Scientist: The target is a ubiquitin-hydrolase Zn-finger-containing protein from Micrococcaceae, possibly just one domain of it: MENRSNNRPIPGISLSSVPSGTGCLECLSGAEPGWWVHLRRCAQCGHIGCCDSSPSQHASAHARTLGHPVITSYEPEEDWFYETNTKKFFRGPRLPDPQSRPLEQPVPAPAEKVPTDWRERIHR

The starting binder is a nanobody: DVQLQASGGGSVQAGGSLRLSCVASQNVSDFETVGWYRQVPGSQRERVALIPGDLTLPAGSVEGRFTISRDNAKNSIYLQMNNLKPEDSAVYYCRAVDYLVYWGQGTQVTVSS

This is the structural model for those sequences.
Amino acid sequence: MENRSNNRPIPGISLSSVPSGTGCLECLSGAEPGWWVHLRRCAQCGHIGCCDSSPSQHASAHARTLGHPVITSYEPEEDWFYETNTKKFFRGPRLPDPQSRPLEQPVPAPAEKVPTDWRERIHR
Amino acid sequence: DVQLQASGGGSVQAGGSLRLSCVASQNVSDFETVGWYRQVPGSQRERVALIPGDLTLPAGSVEGRFTISRDNAKNSIYLQMNNLKPEDSAVYYCRAVDYLVYWGQGTQVTVSS
């Protein structure tokens, strides 16, 4: 059970990377429109960014710009990893806590920035 | 609103098979992910299988015994469970995600030795 975190390096994944926060880093730092649907965690550095359905798609931008192609879900009860270059989902190691955004955080978030017509503004 | 209806559970002897079904009220191809989870009382729910990616249980249980599939024409997601073992006994829940998370009501699987 625990042997997946035995300190052997995994390409694109750092076992010591902690999440940058509870929401999309760029959105919370003032990028507009400033709201997101789902969150992704960079498996290499812990950057928390908004998913590709979100208006700003910061997780994908981070992966391209930093060359960190491995992400994992930061949504509750999800443990999938995703390699953005090969577009393959896979099972990865346990990363440092927390494992997800707060359970109480709404989707989409933050509530005060979400427009009433948000469903028309997301990407498919 | 999305509805998920799970069925197909029951009692079976070890080594047997069951096929779980989950019928969705919308086209299943519209979900970001669809999957099956299971929970034994007193434990956290664990992912059993997921689409896309065909992910299965943690490495210690990856024996190729469970296969997830979908049938878009029937708006259905299936879990084929073969070579069942007593430790597979649990309530099985289907889960689907678009922009919100939807859970089925659960179906009990009981495997006796």
């Amino acid at each position: 059970m625990e042997n997946r975190s035995n300190n052997r390096p995994i390409p694109g994944i750092s076992l010591s990377s902690v999440p940058s926060g509870t929401g999309c880093l760029e959105c919370l730092s003032g990028a507009e429109p400033g709201w997101w649907v789902h969150l992704r965690r960079c498996a290499q550095c812990g950057h928390i960014g908004c998913c590709d359905s979100s208006p700003s798609q910061h997780a994908s931008a981070h992966a391209r710009t930093l060359g960190h192609p491995v992400i994992t879900s930061y949504e509750p009860e999800e443990d999938w990893f995703y390699e953005t270059n090969t577009k393959k989902f896979f099972r990865g190691p346990r990363l440092p806590d927390p494992q997800s955004r707060p359970l109480e955080q709404p989707v989409p978030a933050p509530a005060e920035k979400v427009p009433t017509d948000w469903r028309e503004r997301i990407h498919r | 609103d999305v509805q998920l209806q799970a069925s197909g559970g029951g009692s079976v002897q070890a080594g047997g098979s069951l096929r779980l079904s989950c019928v969705a009220s919308q086209n299943v191809s519209d979900f970001e992910t669809v999957g099956w989870y299971r929970q034994v009382p007193g434990s956290q729910r664990e992912r059993v299988a997921l689409i896309p990616g065909d992910l299965t249980l943690p490495a210690g249980s990856v024996e190729g015994r469970f296969t997830i599939s979908r049938d878009n024409a029937k708006n259905s997601i299936y879990l084929q469970m073969n070579n069942l073992k007593p430790e597979d006994s649990a309530v099985y829940y289907c889960r689907a995600v678009d922009y919100l998370v939807y859970w089925g009501q659960g179906t009990q699987v009981t495997v006796s030795s």

Where do they meet?

Colleague: Numbering each chain sequentially, the binder's CDR2 lies against target W80 and F89 through R91. Framework residues Y37, R45 and R47 meet the acidic target loop from E77 to D79, as does CDR3, which also reaches target H38, W118 and I122. Binder E32, in CDR1, contacts target H38 and R40. Every structure and outcome here is computed, and none of these binders has been made or assayed.

Scientist: Take L50R+L100I. Binder L50, in CDR2, rests on target W80, while L100, in CDR3, grazes target V107 and R119. What happens?

Colleague: The modelled interface deteriorates sharply, leaving no reliable pose. Arginine may fit poorly where leucine covered an aromatic ring, though either mutation could be responsible.

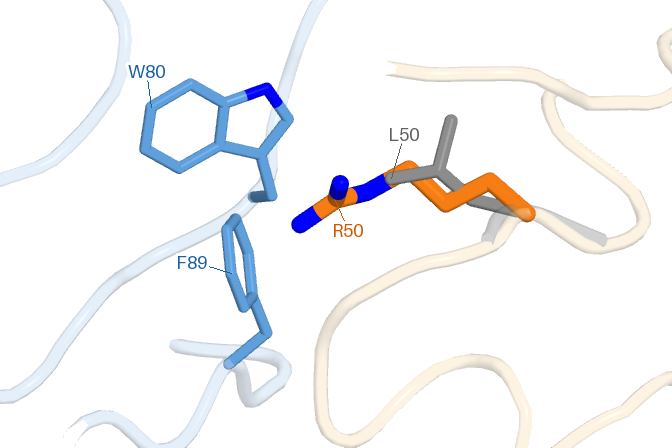
L50R overlaid on the earlier pose near target W80 and F89, with the old side chain gray, the new one orange and target residues blue. Dashes in these pictures mark polar contacts in a single prediction; some don't hold up in repeat predictions, and the text doesn't count them.

Scientist: What about P58D+R95Y? Binder P58, in CDR2, brushes target R91. R95, in CDR3, hydrogen-bonds to the target's P76 backbone and lies against E78 in a salt bridge.

Colleague: No dependable pose emerges, and the modelled interface deteriorates greatly. Tyrosine cannot supply the charge that pairs with E78, which is a plausible cause, although P58D may contribute.

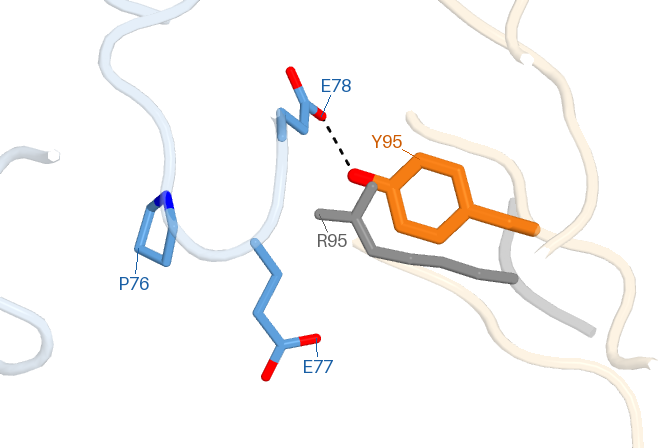
R95Y beside target P76, E77 and E78.

Scientist: E32S+R95M changes that same arginine along with binder E32, which hydrogen-bonds to target H38 and forms a salt bridge with R40. How does it fare?

Colleague: The modelled interface deteriorates severely, and the binder's placement becomes uncertain. Both replacements are neutral, so lost charge pairing at either position could explain it.

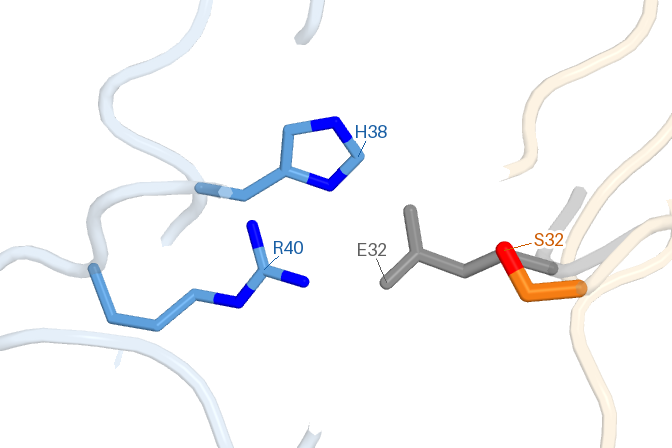
E32S superimposed on the earlier pose near target H38 and R40.

Scientist: Consider L55Y+D98L. Binder L55, in CDR2, packs against target W80 and F90, and D98, in CDR3, only skims target H38.

Colleague: The modelled interface improves greatly, making this variant the running best. Y55 lies against target K88 and F89, while L98 still just skims H38. Binder P52 and L57 gain packing on target W80, and L57 on F89, though L50 leaves W80 and L57 loses its backbone hydrogen bond to target R91. The tyrosine's broad ring may help CDR2 settle on this aromatic patch, but the mutations aren't separated.

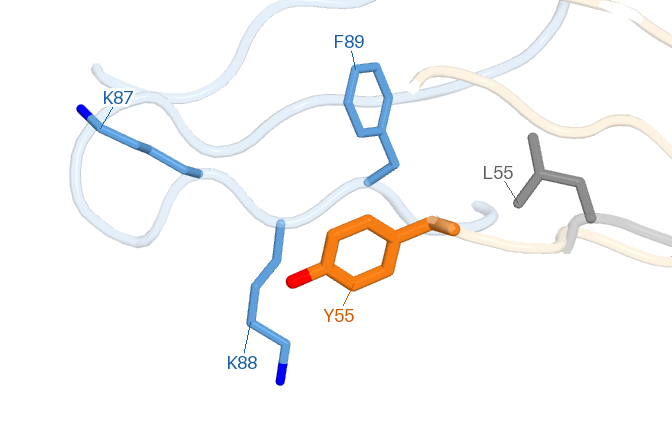
L55Y near target K87, K88 and F89, with the old binder overlaid on the new pose.

Scientist: From there, what does Y55V+R95M do? It replaces the binder's ring on target K88 and F89, and its arginine at target P76 and E78.

Colleague: A large deterioration of the modelled interface follows, with no trustworthy pose. Valine offers less packing surface and methionine has no charge, so both may cost something.

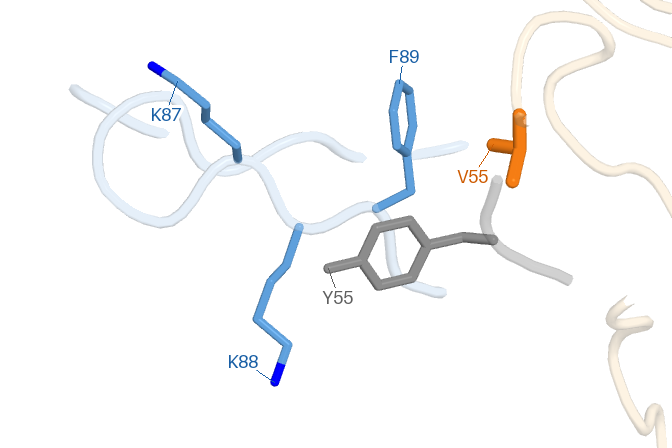
Y55V placed on the earlier pose beside target K87, K88 and F89.

Scientist: And Y55V+V97S? The same tyrosine changes, together with binder V97, a CDR3 residue in faint contact with target H38 and E78.

Colleague: The modelled interface deteriorates. V55 hardly reaches target F89, S97 stays in faint contact, and binder R95 loses its hydrogen bond to target P76. Valine is probably too short to stand in for the ring.

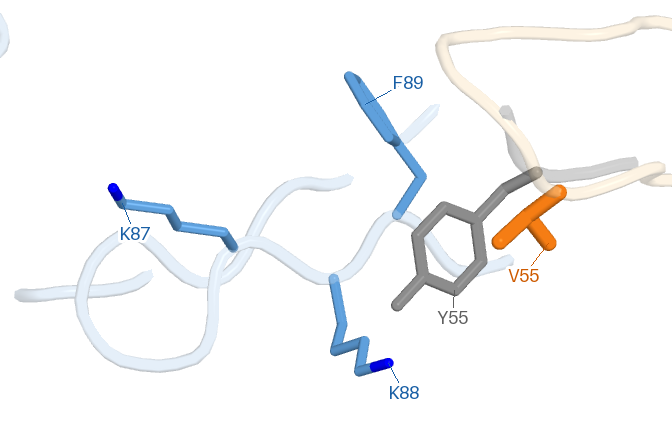
Y55V beside target K87, K88 and F89.

Scientist: How about L57I+L98N? Binder L57, in CDR2, packs on target W80, F89 and F90, and L98 grazes target H38.

Colleague: Here the modelled interface deteriorates markedly. I57 keeps that packing and adds target R91, and N98 still grazes H38, so the local contacts don't explain it. Elsewhere, binder E32 and R95 lose hydrogen bonds to target H38 and P76, and binder Y99 gives up target V37 while gaining R119. That suggests a broader shift in fit.

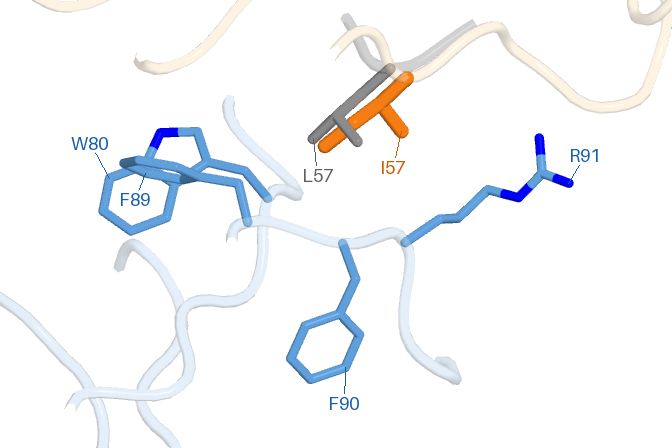
L57I among target W80, F89, F90 and R91.

Scientist: P52V+L57D changes that leucine and its CDR2 neighbour P52, which sits on target W80 and F89. What is predicted?

Colleague: The modelled interface improves, and both mutations enter the running best. V52 retains the proline's packing, while D57 trades the aromatic contacts for packing and a salt bridge with target R91. Binder Y55 gains target F90 and a hydrogen bond to the R91 backbone. The new charge pair may outweigh the drawbacks: binder R47 now sits near the like-charged R91, and binder E32 loses its hydrogen bond to target H38.

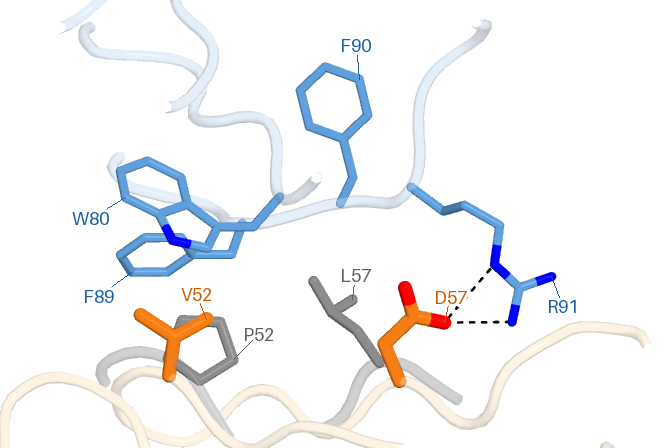
L57D and P52V against target W80, F89, F90 and R91.

Scientist: Then V52L+L98V? Binder V52 rests on target W80 and F89, and L98 now has no consistent contact.

Colleague: With this pair the modelled interface deteriorates. L52 touches the same rings and V98 brushes target H38, but binder D57 stops packing on target R91, and binder R95 loses its bond to target P76. The larger leucine may nudge the loop out of place.

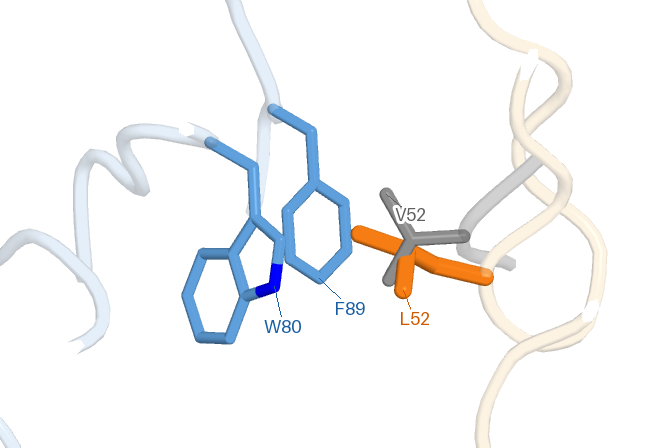
V52L beside target W80 and F89.

Scientist: What of V52I+Y55V? Besides that valine, it replaces binder Y55, which now packs on target F89 and F90 and hydrogen-bonds to the R91 backbone.

Colleague: The modelled interface deteriorates substantially. I52 holds both rings, but V55 keeps only F89. Target R91 loses packing from binder D57, a hydrogen bond from the binder's P58 backbone and a salt bridge from framework E63. Binder E32 and L50 regain their contacts with target H38 and W80, apparently too little to offset a weaker hold around R91.

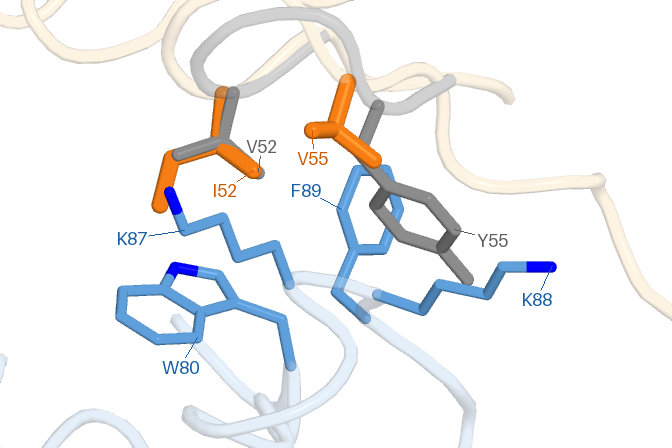
Y55V and V52I near target W80, K87, K88 and F89, with the old binder superimposed on the new pose.

Scientist: R95N+L98G alters the binder's arginine at target P76 and E78, plus the leucine that lacks a steady partner. What results?

Colleague: The modelled interface deteriorates heavily, and no pose is convincing. Asparagine can hydrogen-bond but lacks arginine's reach and charge. Glycine might also loosen CDR3.

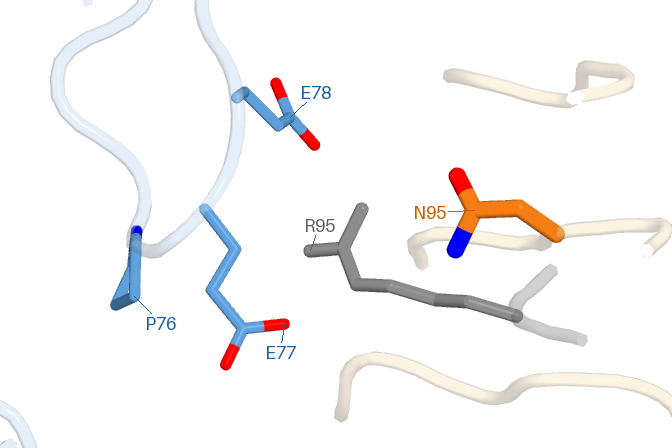
R95N beside target P76, E77 and E78.

Scientist: Consider D57E+Y99R. Binder D57 pairs with target R91. Y99, in CDR3, packs on target V37, W118 and I122, hydrogen-bonds to R124, and bonds to H38 through its own backbone.

Colleague: There is a steep deterioration in the modelled interface, without a credible pose. Arginine would put positive charge into a largely hydrophobic patch near target R119 and R124. That seems the likelier problem, though the longer acid at 57 could matter too.

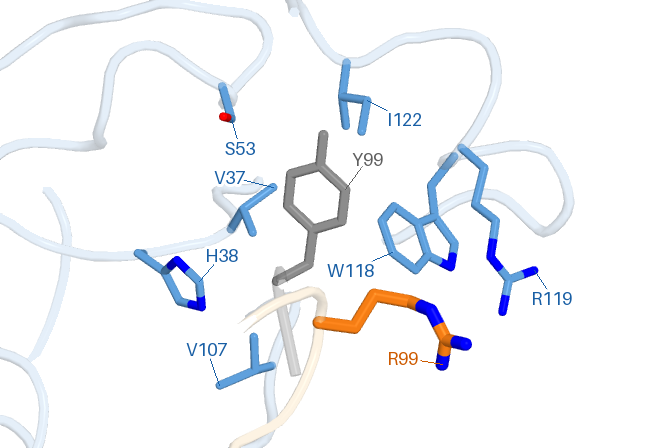
Y99R among target V37, H38, S53, V107, W118, R119 and I122.

Scientist: And R95Y+L98E, replacing the binder's partner for target P76 and E78 and the leucine with no stable contact?

Colleague: The modelled interface deteriorates drastically, again with no reliable placement. Every variant replacing R95 has lost its pose. Each carries another mutation, but the pattern suggests that this arginine anchors the binder to the acidic loop.

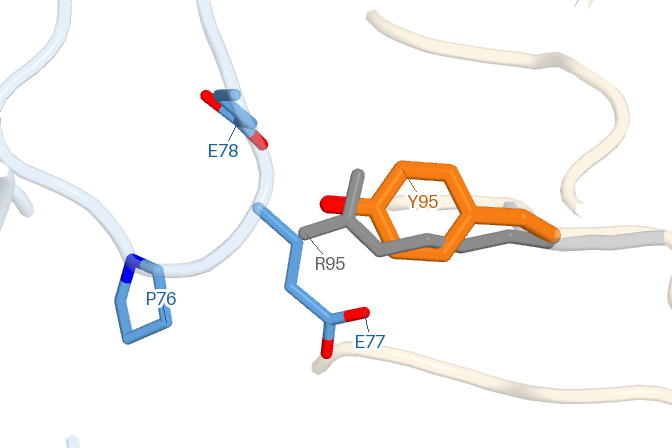
R95Y overlaid on the earlier pose near target P76, E77 and E78.

Scientist: How does V52A+V97T do? Binder V52 covers target W80 and F89, while V97 lightly touches target H38 and E78.

Colleague: The modelled interface deteriorates by a wide margin. A52 keeps only F89, and T97 just grazes E78. Binder R95 loses its bond to target P76, and binder Y99 and L100 come off target V37 and V107. Alanine may underfill the space beside W80, while threonine could disturb CDR3.

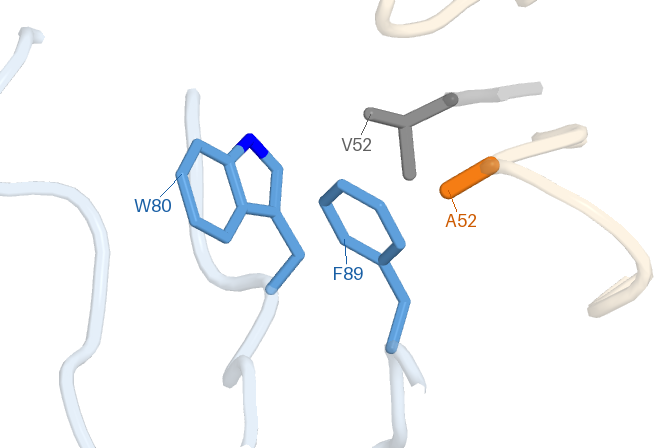
V52A beside target W80 and F89.

Scientist: What about T56A+V97R? Binder T56, in CDR2, has no lasting contact, and V97 has that light touch on target H38 and E78.

Colleague: The modelled interface improves, so this becomes the running best. A56 has no lasting contact either. R97 packs on both target residues, hydrogen-bonds to H38 and forms a salt bridge with E78. Its length and charge probably account for the gain, despite the nearby positive charge of target R40, though T56A could act indirectly.

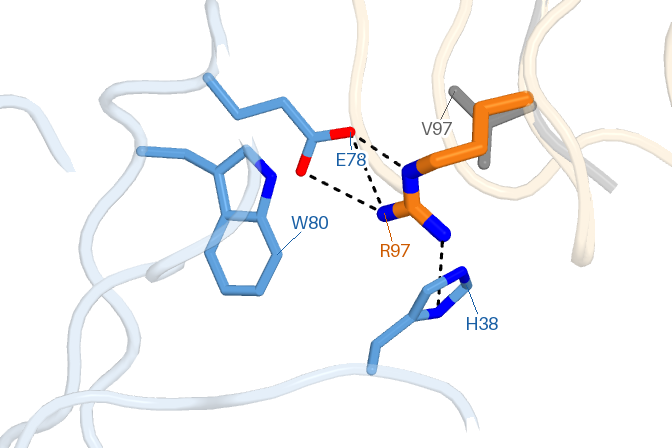
V97R among target H38, E78 and W80.

Scientist: Take Y55F+L98D. Binder Y55 lies on target F89 and F90 and bonds to the R91 backbone, and L98 grazes target H38.

Colleague: The modelled interface is essentially unchanged, and the running best stands. F55 lacks the hydrogen bond but packs on F89, F90 and R91, and D98 grazes H38. The ring seems to matter more than its hydroxyl. Restoring aspartate at 98 with little effect also suggests that L55Y drove the earlier gain.

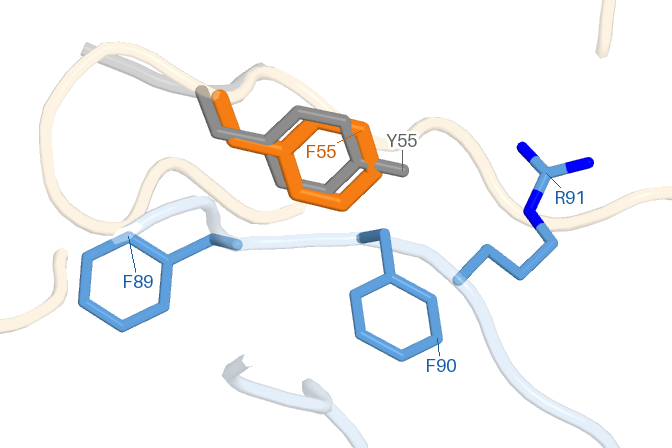
Y55F against target F89, F90 and R91.

Scientist: And Y55H+L100F, changing that tyrosine and binder L100, which now packs on target V107?

Colleague: The modelled interface holds about level, so neither mutation is kept. H55 stays on target F89 and F90 without the hydrogen bond. F100 packs on target W118 instead of V107, and binder Y99 loses target V37. A smaller ring appears adequate at 55, and the CDR3 changes may offset each other.

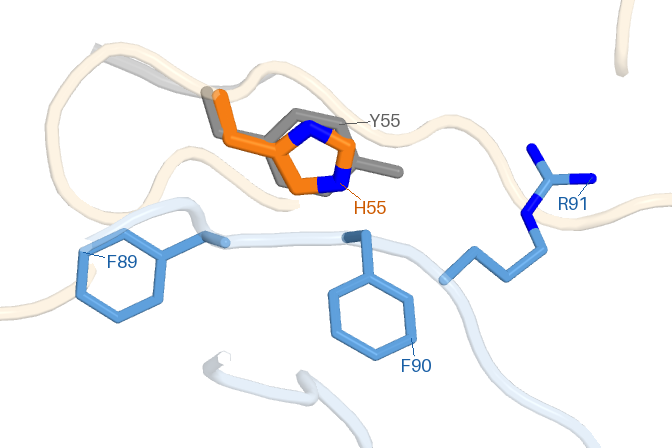
Y55H against target F89, F90 and R91.

Scientist: What does Y55F+L100V do to the binder's contacts with target F89 through R91 and V107?

Colleague: It leaves the modelled interface much the same, and the running best stays. F55 again packs on F89, F90 and R91, while V100 scarcely reaches V107. Close packing from position 100 therefore looks dispensable.

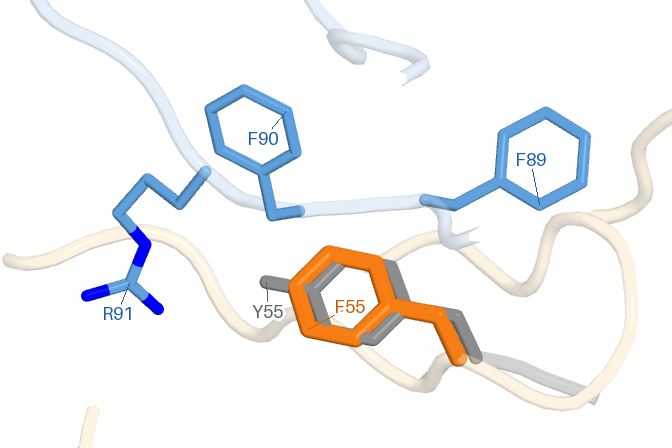
Y55F beside target F89, F90 and R91.

Scientist: Which design comes out best overall?

Colleague: The one carrying P52V+L55Y+T56A+L57D+V97R+D98L. Its modelled interface is greatly improved over the start, and its pose is predicted with confidence: DVQLQASGGGSVQAGGSLRLSCVASQNVSDFETVGWYRQVPGSQRERVALIVGDYADPAGSVEGRFTISRDNAKNSIYLQMNNLKPEDSAVYYCRARLYLVYWGQGTQVTVSS

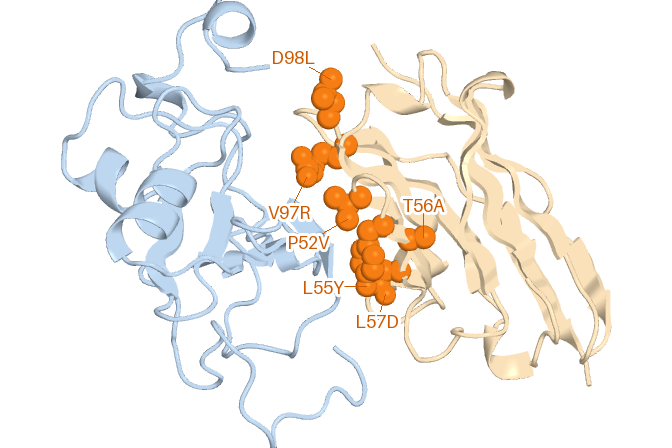
The whole final complex, with the target pale blue, the binder pale orange and side chains that differ from the start as orange spheres.

Scientist: So what does this target want from a binder?

Colleague: The predictions favor positive charge facing its acidic loop: binder R95 and R97 at target E78, with framework R45 and R47 at E77 and D79. They favor acids opposite its arginines, with binder D57 and E63 at target R91, and binder E32 at target R40.

For packing, they favor a ring at binder 55 against target F89 and F90, where tyrosine, phenylalanine and histidine fare similarly. Valine suits binder 52 on target W80 and F89, and binder Y99 suits the patch of target V37, W118 and I122. Binder 98 and 100 look more tolerant, although some variants changing them deteriorate.

Since all the mutations come in pairs, these assignments remain inferences. The predictions argue most consistently against replacing binder R95 or shrinking 55 to valine, and more tentatively against resizing V52 or putting arginine at 50 or 99.